Mutational analysis of a minibinder against a bacterial acyl-CoA thioesterase

Target sequence: MMTVRLRLAAMLTRWFFTERRQAPAPVSRLTMRCSLFDCDINRHMNNSRYLALMDLGRYHLTLISGLGRELWRRRWFPVLVRAEIDFKRSIKPGERFVLETSLAEVGTKRVVLAQRFWLGDTLVAEALVTGVFIHRGKGQPLAEMLEQFRDLWPEIDASLAQGSTSA

Starting binder sequence: MDAFQRALDLVQQEFQEDRNNAKIVLYDADGHQYLEVYRRNADGSEALLVRYRIDDNGFGVTLREVDA

The two are predicted to dock like this:
């Protein structure tokens, strides 16, 4: 996990000095290069490393969107409850890839994020990740908090309307 | 999350040949954690290959195959 910790530090440094003063962004894109420390003996990225990098992508999205300030103020702790990961093509040492993280769906107490790994224009992995936010052991009303972000994420309106009326 | 990552490492060697046509589902249900492996068919349908319950005893992770 040393490479993931170094990537976290670089991401936080870039955010602190550069991104936090920019307009809020609705999508995270992290450009990274696969190293030998990311790979197994077959010289392709370990499946568990995808999960670790996806954590970084979600963290970055909370920072650049302004959501992180709200979560910190409310003391809401993110918990992953489901992940669906579709592996399409291996990532090999030396390859430069982009991890894209975006909002897919909002429920009353849960959020679904889409995370995609790109080699250039080739989609090599994609995932749907479901999370909840916990405070004092209880799931929190995420949809109410996210209403202030409707201009940033139009998906909020579509998701809440569908979730409210779905049978 | 650490249990999910450990479980993925345990299963990775078993499905290496099918990896690029595979979908992994990780979830919590009924107080337990699960890992499912699906194969994507040419027509876009998904076939469940195996379901594991993830048992984390603090010293390690083991996988128990359970019926779908």
């Amino acid at each position: 996990m040393m490479t993931v910790r170094l990537r976290l530090a670089a991401m936080l440094t870039r955010w602190f000095f550069t991104e936090r003063r920019q307009a809020p962004a609705p999508v995270s894109r992290l450009t990274m290069r696969c190293s030998l420390f990311d790979c197994d003996i077959n010289r392709h990225m370990n499946n568990s490393r995808y999960l670790a990098l996806m954590d970084l992508g979600r963290y970055h999205l909370t920072l650049i969107s302004g959501l992180g300030r709200e979560l910190w103020r409310r003391r809401w702790f993110p918990v992953l409850v489901r992940a669906e990961i579709d592996f399409k093509r291996s990532i090999k040492p030396g390859e430069r890839f982009v991890l894209e993280t975006s909002l897919a769906e909002v429920g009353t107490k849960r959020v679904v994020l889409a995370q995609r790994f790109w080699l250039g224009d080739t989609l090599v992995a994609e995932a749907l990740v479901t999370g909840v936010f916990i405070h004092r052991g209880k799931g929190q009303p995420l949809a109410e908090m996210l209403e202030q972000f409707r201009d940033l994420w139009p998906e909020i309106d579509a998701s809440l309307a569908q979730g409210s009326t779905s049978a | 999350m650490d249990a999910f990552q450990r479980a993925l490492d345990l299963v990775q060697q078993e499905f290496q040949e099918d990896r690029n046509n595979a979908k992994i589902v990780l979830y919590d249900a009924d107080g337990h954690q699960y890992l499912e492996v699906y194969r994507r068919n040419a027509d876009g349908s998904e076939a469940l290959l195996v379901r594991y319950r993830i048992d984390d005893n603090g010293f390690g992770v083991t996988l128990r195959e359970v019926d779908a």

The site on the thioesterase comprised a helical face (Asn47 to Asp55), a strand (Leu80 to Phe87) and neighbouring loops. The binder's first helix lay against the helical face, while its first strand paired with the target's through backbone hydrogen bonds. All complexes described here were modeled, and every binding outcome is a prediction rather than a measurement. Each candidate was compared with the baseline, the best design up to that point.

1. Modeling suggested that, upon mutation of methionine 1 to asparagine and lysine 23 to leucine, the binder lost affinity. Met1 had packed against target Leu51 and Leu80, whereas Asn1 only grazed Asp55. Leu23 lay along the target strand but could not keep the lysine's salt bridge to Glu84. Either loss may have contributed.

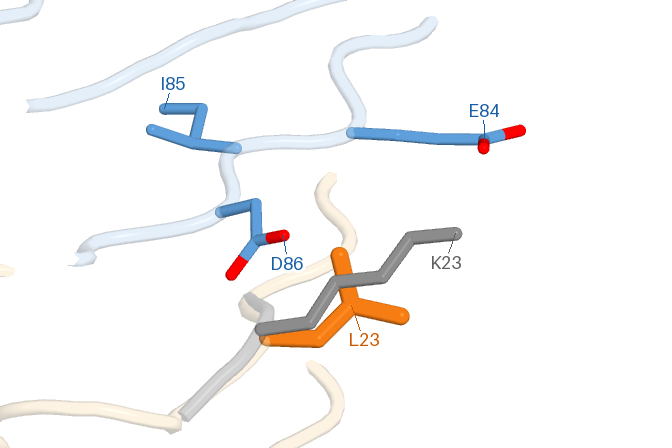
Lysine 23 to leucine beside target Glu84, Ile85 and Asp86, with the old side chain gray, the new one orange and target residues blue. Only one of the repeated predictions is pictured each time, with dashes for its possible hydrogen bonds; some don't hold up in repeat predictions, and the text doesn't count them.

2. Carrying glutamine 5 to arginine and lysine 23 to methionine, the binder was impaired in predicted binding. Arg5 packed against target Ser48 and Leu51 as glutamine had. Met23 touched Asp86 but gave up the Glu84 salt bridge, the likelier cost.

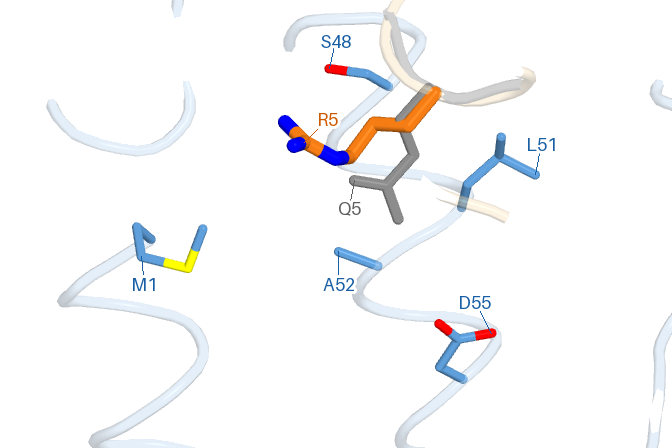
Glutamine 5 to arginine near target Ser48, Leu51, Ala52 and Asp55.

3. The asparagine 20 to lysine, lysine 23 to valine variant lost computed affinity. Asn20 had rested on target Lys88 and Arg89, an unpromising setting for another positive charge, and Lys20 made only marginal contact. Val23 again left target Glu84 without its lysine partner.

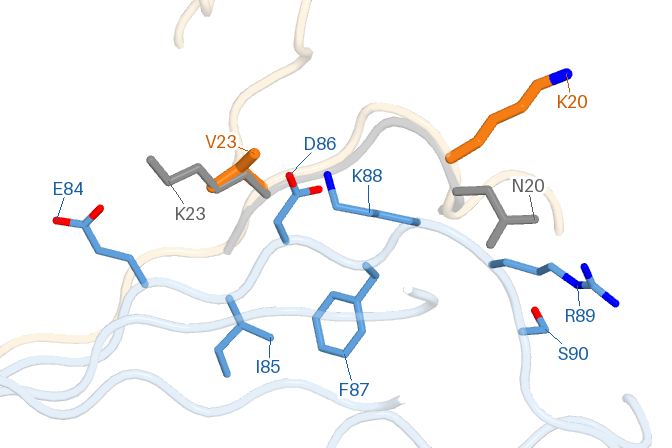
Asparagine 20 to lysine and lysine 23 to valine along target Glu84 to Ser90.

4. Against the baseline, the glutamine 12 to histidine, arginine 40 to histidine variant roughly tied on predicted affinity. His12 kept the hydrogen bond to target Asp40 and added one to Asn47. His40 replaced a salt bridge to target Asp86 with a hydrogen bond and removed a positive charge near Lys88. These changes may have balanced, and the baseline stood.

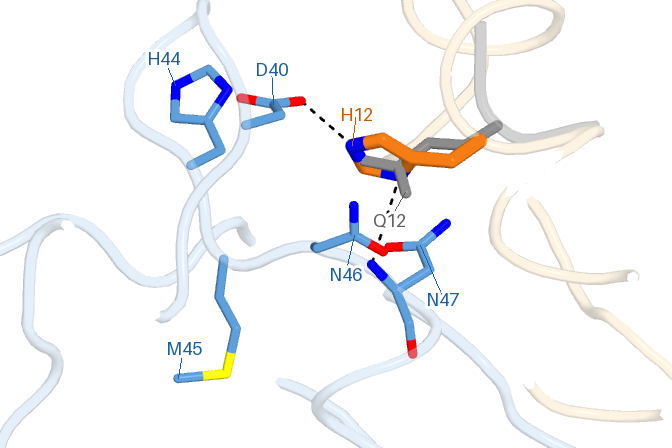
Glutamine 12 to histidine near target Asp40, Asn46 and Asn47.

5. Next to the baseline, the glutamine 16 to alanine, valine 61 to proline variant bound worse in the model. Ala16 lost the hydrogen bond to target His44, but so had candidate 4, without evident penalty. Position 61 made no stable target contact, although proline, lacking an amide hydrogen, may have disturbed the binder's own sheet.

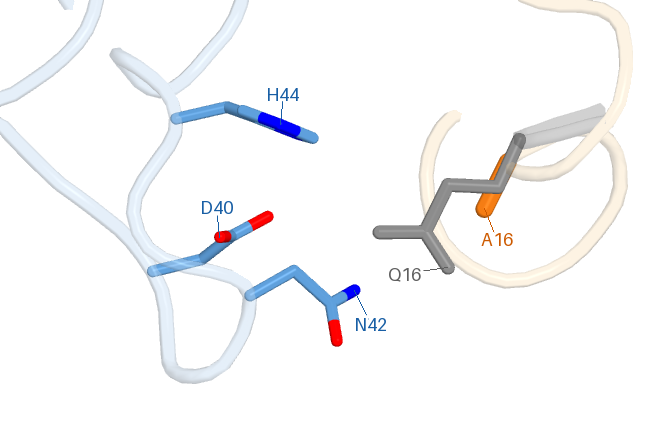
Glutamine 16 to alanine near target Asp40, Asn42 and His44.

6. With glutamine 5 to phenylalanine and leucine 26 to aspartate installed, the binder was predicted to be far inferior, and no reliable complex emerged. Leu26 had packed against target Leu51 and Ala83 from within the paired strand. Burying a carboxylate there would plausibly be costly, though Phe5 may have shared the blame.

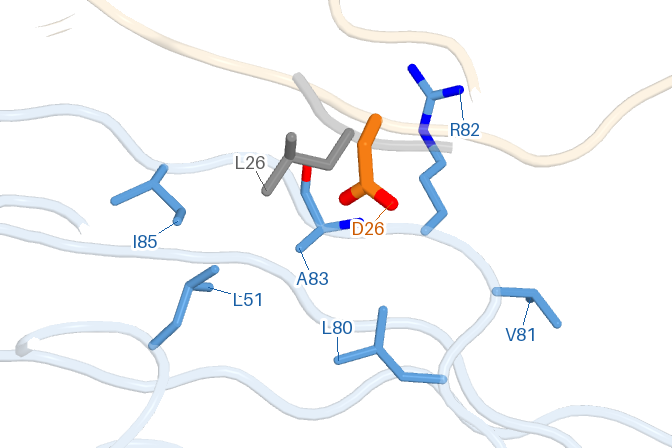
Leucine 26 to aspartate, overlaid on the earlier design's pose, near target Leu51, Ala83 and Ile85.

7. Modeling suggested that, upon mutation of phenylalanine 4 to tyrosine and tyrosine 27 to glutamate, the binder retained about the same affinity. Tyr4 lost the phenylalanine's packing on target Leu80, while Glu27 added a salt bridge to its contact with target Arg82. One may have offset the other, and neither was kept.

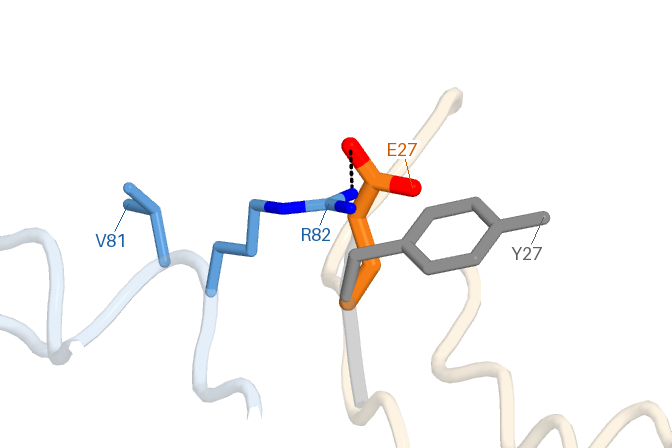
Tyrosine 27 to glutamate beside target Val81 and Arg82.

8. Carrying glutamine 5 to glutamate and aspartate 28 to valine, the binder was improved in predicted binding and became the baseline. The contacts offered little explanation. Glu5 still packed on target Ser48 and Leu51, now with a like charge, Asp55, nearby. Val28 kept the backbone bond to target Val81, and may have helped because valine favors strands and is uncharged.

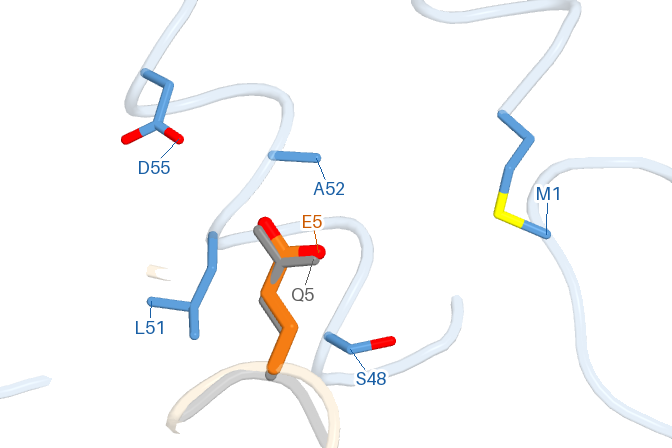
Glutamine 5 to glutamate near target Ser48, Leu51, Ala52 and Asp55.

9. The phenylalanine 4 to tryptophan, asparagine 20 to aspartate variant gained computed affinity, and both mutations were carried forward. Where phenylalanine had reached only target Leu80, the larger indole also covered Val81, Arg82 and Ala83. Asp20 lost contact with target Arg89 but stayed against Lys88, which should suit its charge. Either mutation could have supplied the gain.

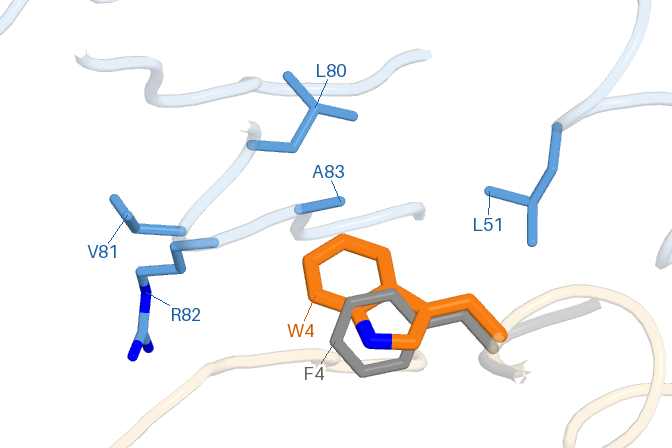
Phenylalanine 4 to tryptophan near target Leu51 and Leu80 to Ala83.

10. Against the new baseline, the leucine 8 to phenylalanine, arginine 19 to isoleucine variant lost on predicted affinity. Phe8 kept the leucine's contacts with target Asn47, Ser48 and Leu51 and also reached Ile85 and Phe87. Ile19, however, could not replace the arginine's hydrogen bonds to target Asn47, Tyr50 and Ser90, which probably outweighed the added packing.

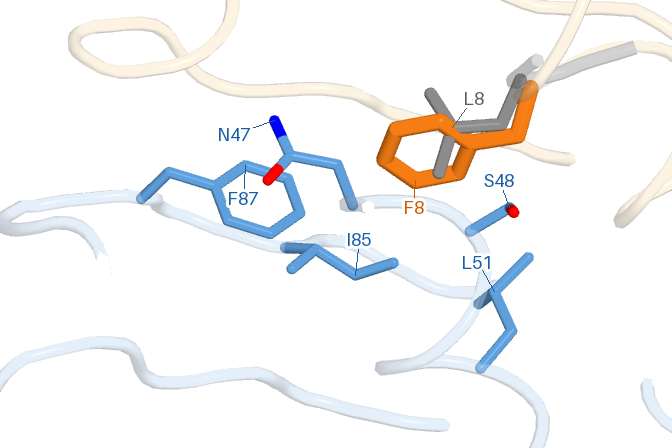
Leucine 8 to phenylalanine among target Asn47, Ser48, Leu51, Ile85 and Phe87.

11. Next to the baseline, the alanine 22 to leucine, tyrosine 27 to phenylalanine variant bound about equally well in the model and was not adopted. Residue 22 still met target Phe87 only through its backbone. Phe27 packed on target Arg82 as tyrosine had, suggesting that the hydroxyl was dispensable.

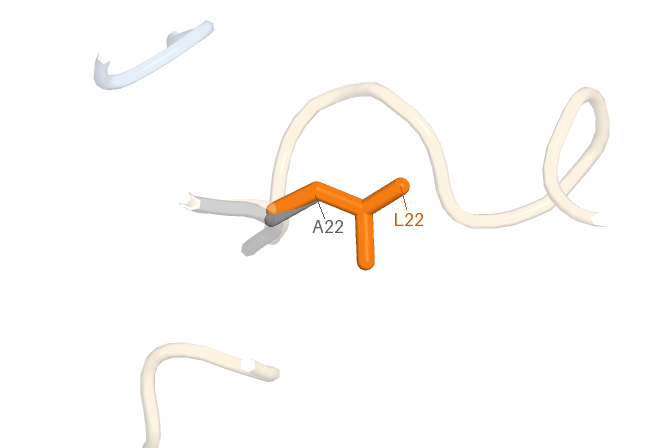
Alanine 22 to leucine, with no target residue close enough to be drawn.

12. With glutamate 5 to leucine and arginine 19 to tyrosine installed, the binder was predicted to be inferior. Leu5 preserved packing on target Ser48, Leu51 and Ala52 and removed the like charge near Asp55. Tyr19 only brushed target Asn47 and Phe87, again implicating the loss of the arginine's hydrogen bonds.

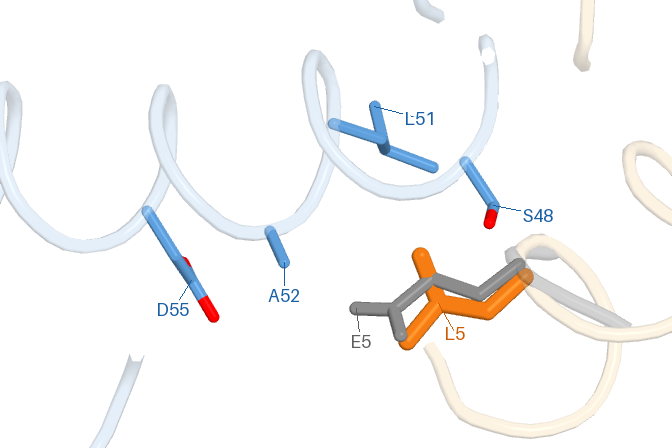
Glutamate 5 to leucine near target Ser48, Leu51, Ala52 and Asp55.

13. Modeling suggested that, upon mutation of leucine 8 to tyrosine and valine 25 to leucine, the binder roughly retained its affinity. Tyr8 exchanged target Leu51 for Phe87. Leu25 kept target Glu84 and reached Arg82, while binder Trp4 lost contact with Arg82 and Ala83. Packing seemed merely redistributed, and the baseline remained.

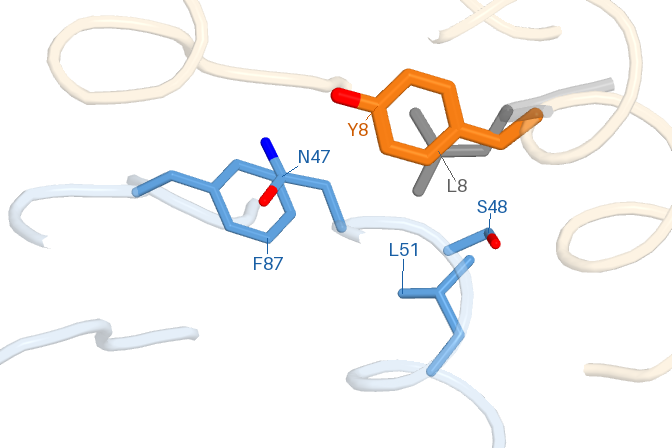
Leucine 8 to tyrosine among target Asn47, Ser48, Leu51 and Phe87.

14. Carrying aspartate 9 to serine and tyrosine 27 to phenylalanine, the binder was essentially unchanged in predicted binding, and neither mutation was kept. Ser9 maintained the hydrogen bond to target Ser48, which apparently needed no charge, and Phe27 again rested on target Arg82.

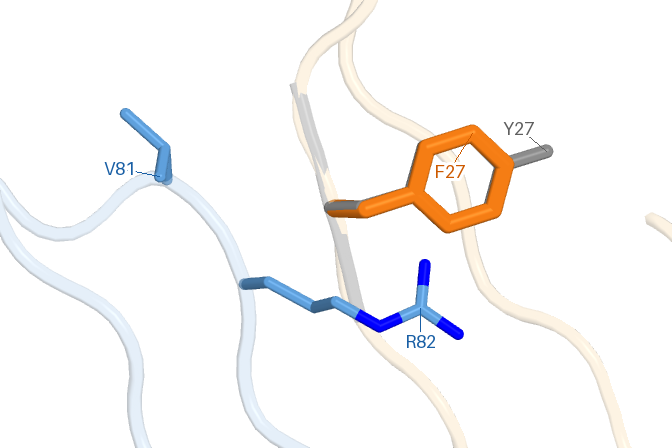
Tyrosine 27 to phenylalanine beside target Val81 and Arg82.

15. The lysine 23 to glutamate, arginine 40 to asparagine variant lost much of its computed affinity. Glu23 placed a like charge beside target Glu84, and Asn40 offered target Asp86 only a hydrogen bond. Both salt bridges to this acidic patch were thus removed. Since histidine 40 had been tolerated in candidate 4, the charge reversal was probably the greater harm.

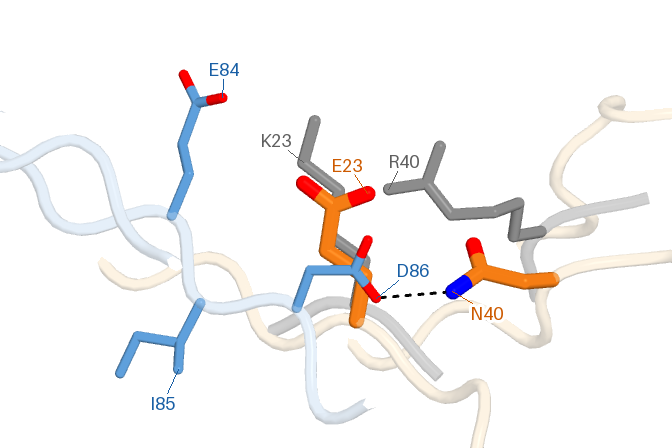
Lysine 23 to glutamate and arginine 40 to asparagine near target Glu84, Ile85 and Asp86.

16. Against the baseline, the glutamate 5 to lysine, leucine 8 to glutamine variant lost heavily on predicted affinity. Lys5 formed a salt bridge with target Asp55, but polar Gln8 no longer packed on Leu51, and binder Arg19 lost its bond to target Tyr50. Tyr8 had also left Leu51 without such a penalty, so the loss of a large nonpolar surface at position 8 seemed the likelier cause.

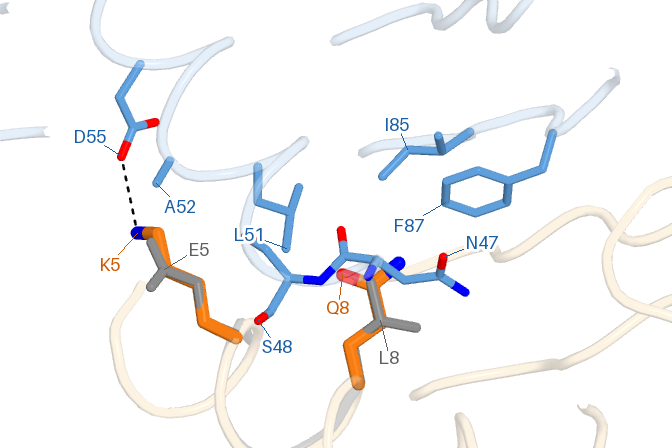
Glutamate 5 to lysine and leucine 8 to glutamine near target Asn47, Ser48, Leu51 and Asp55.

17. Next to the baseline, the lysine 23 to leucine, valine 25 to aspartate variant bound far worse in the model. Leu23 forfeited the salt bridge to target Glu84. Asp25 gained one with target Arg82 but stopped packing on Glu84, and as a poor strand former it may have weakened the pairing. Binder Arg19 also lost its bond to target Tyr50.

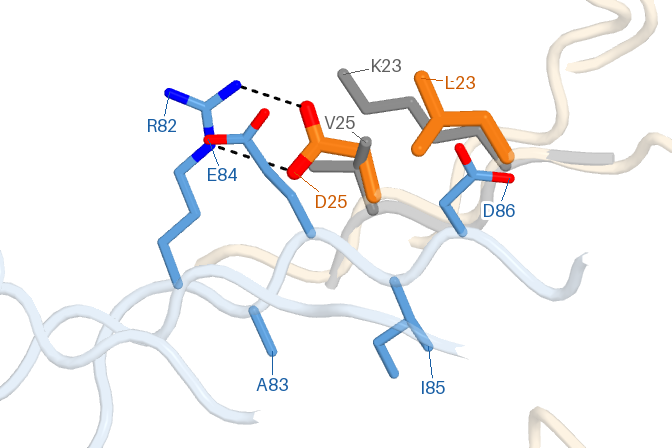
Lysine 23 to leucine and valine 25 to aspartate along target Arg82 to Asp86.

18. With leucine 8 to tyrosine and arginine 19 to proline installed, the binder was predicted to be far inferior. Tyr8 hydrogen-bonded to target Asn47 and packed on Phe87, but Pro19 made none of the arginine's hydrogen bonds and may have distorted its loop. As Tyr8 had been tolerated in candidate 13, proline was the probable cause.

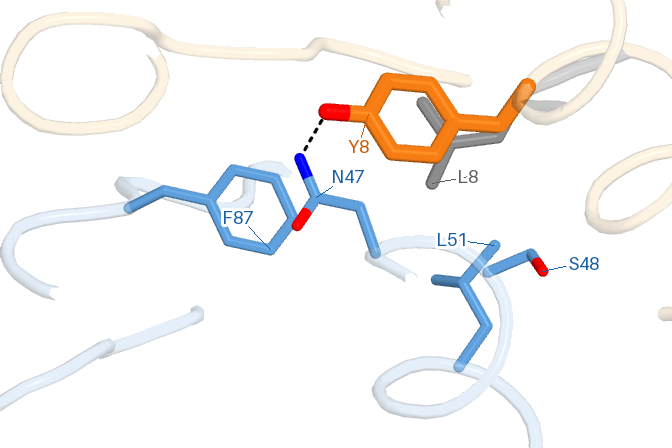
Leucine 8 to tyrosine near target Asn47, Ser48, Leu51 and Phe87.

The best design was candidate 9, which combined Trp4, Glu5, Asp20 and Val28. Its interface was modeled with confidence, and it was predicted to bind far better than the starting binder.

Final binder sequence: MDAWERALDLVQQEFQEDRDNAKIVLYVADGHQYLEVYRRNADGSEALLVRYRIDDNGFGVTLREVDA

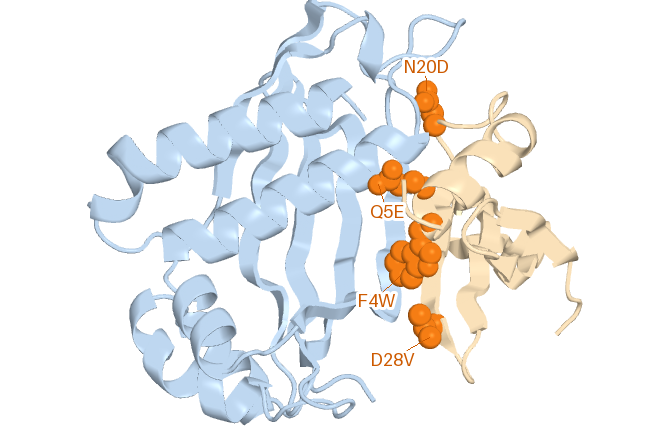
The final complex, with the target pale blue, the binder pale orange and side chains that differ from the start as orange spheres.

Because mutations were made in pairs, preferences at single positions remained inferences. The predictions favored a binder strand paired with target Val81 to Phe87 through positions 22, 24, 26 and 28, with nonpolar residues at the last three. They also favored tryptophan at 4 over target Leu80 to Ala83, and leucine or an aromatic ring at 8 against the target helix. The clearest polar preferences were Lys23 opposite target Glu84 and Arg19 bonding to target Asn47, Tyr50 and Ser90, since every candidate replacing either fared worse. Glu5 and Asp20 accompanied predicted gains, while binder positions 9, 12, 22 and 27 tolerated the substitutions tried, and position 40 accepted histidine facing target Asp86.

The predictions disfavored acidic residues at binder positions 23, 25 and 26, glutamine at 8, and proline at 19 or 61. New salt bridges to target Asp55 or Arg82 did not rescue candidates that had given up these preferred side chains.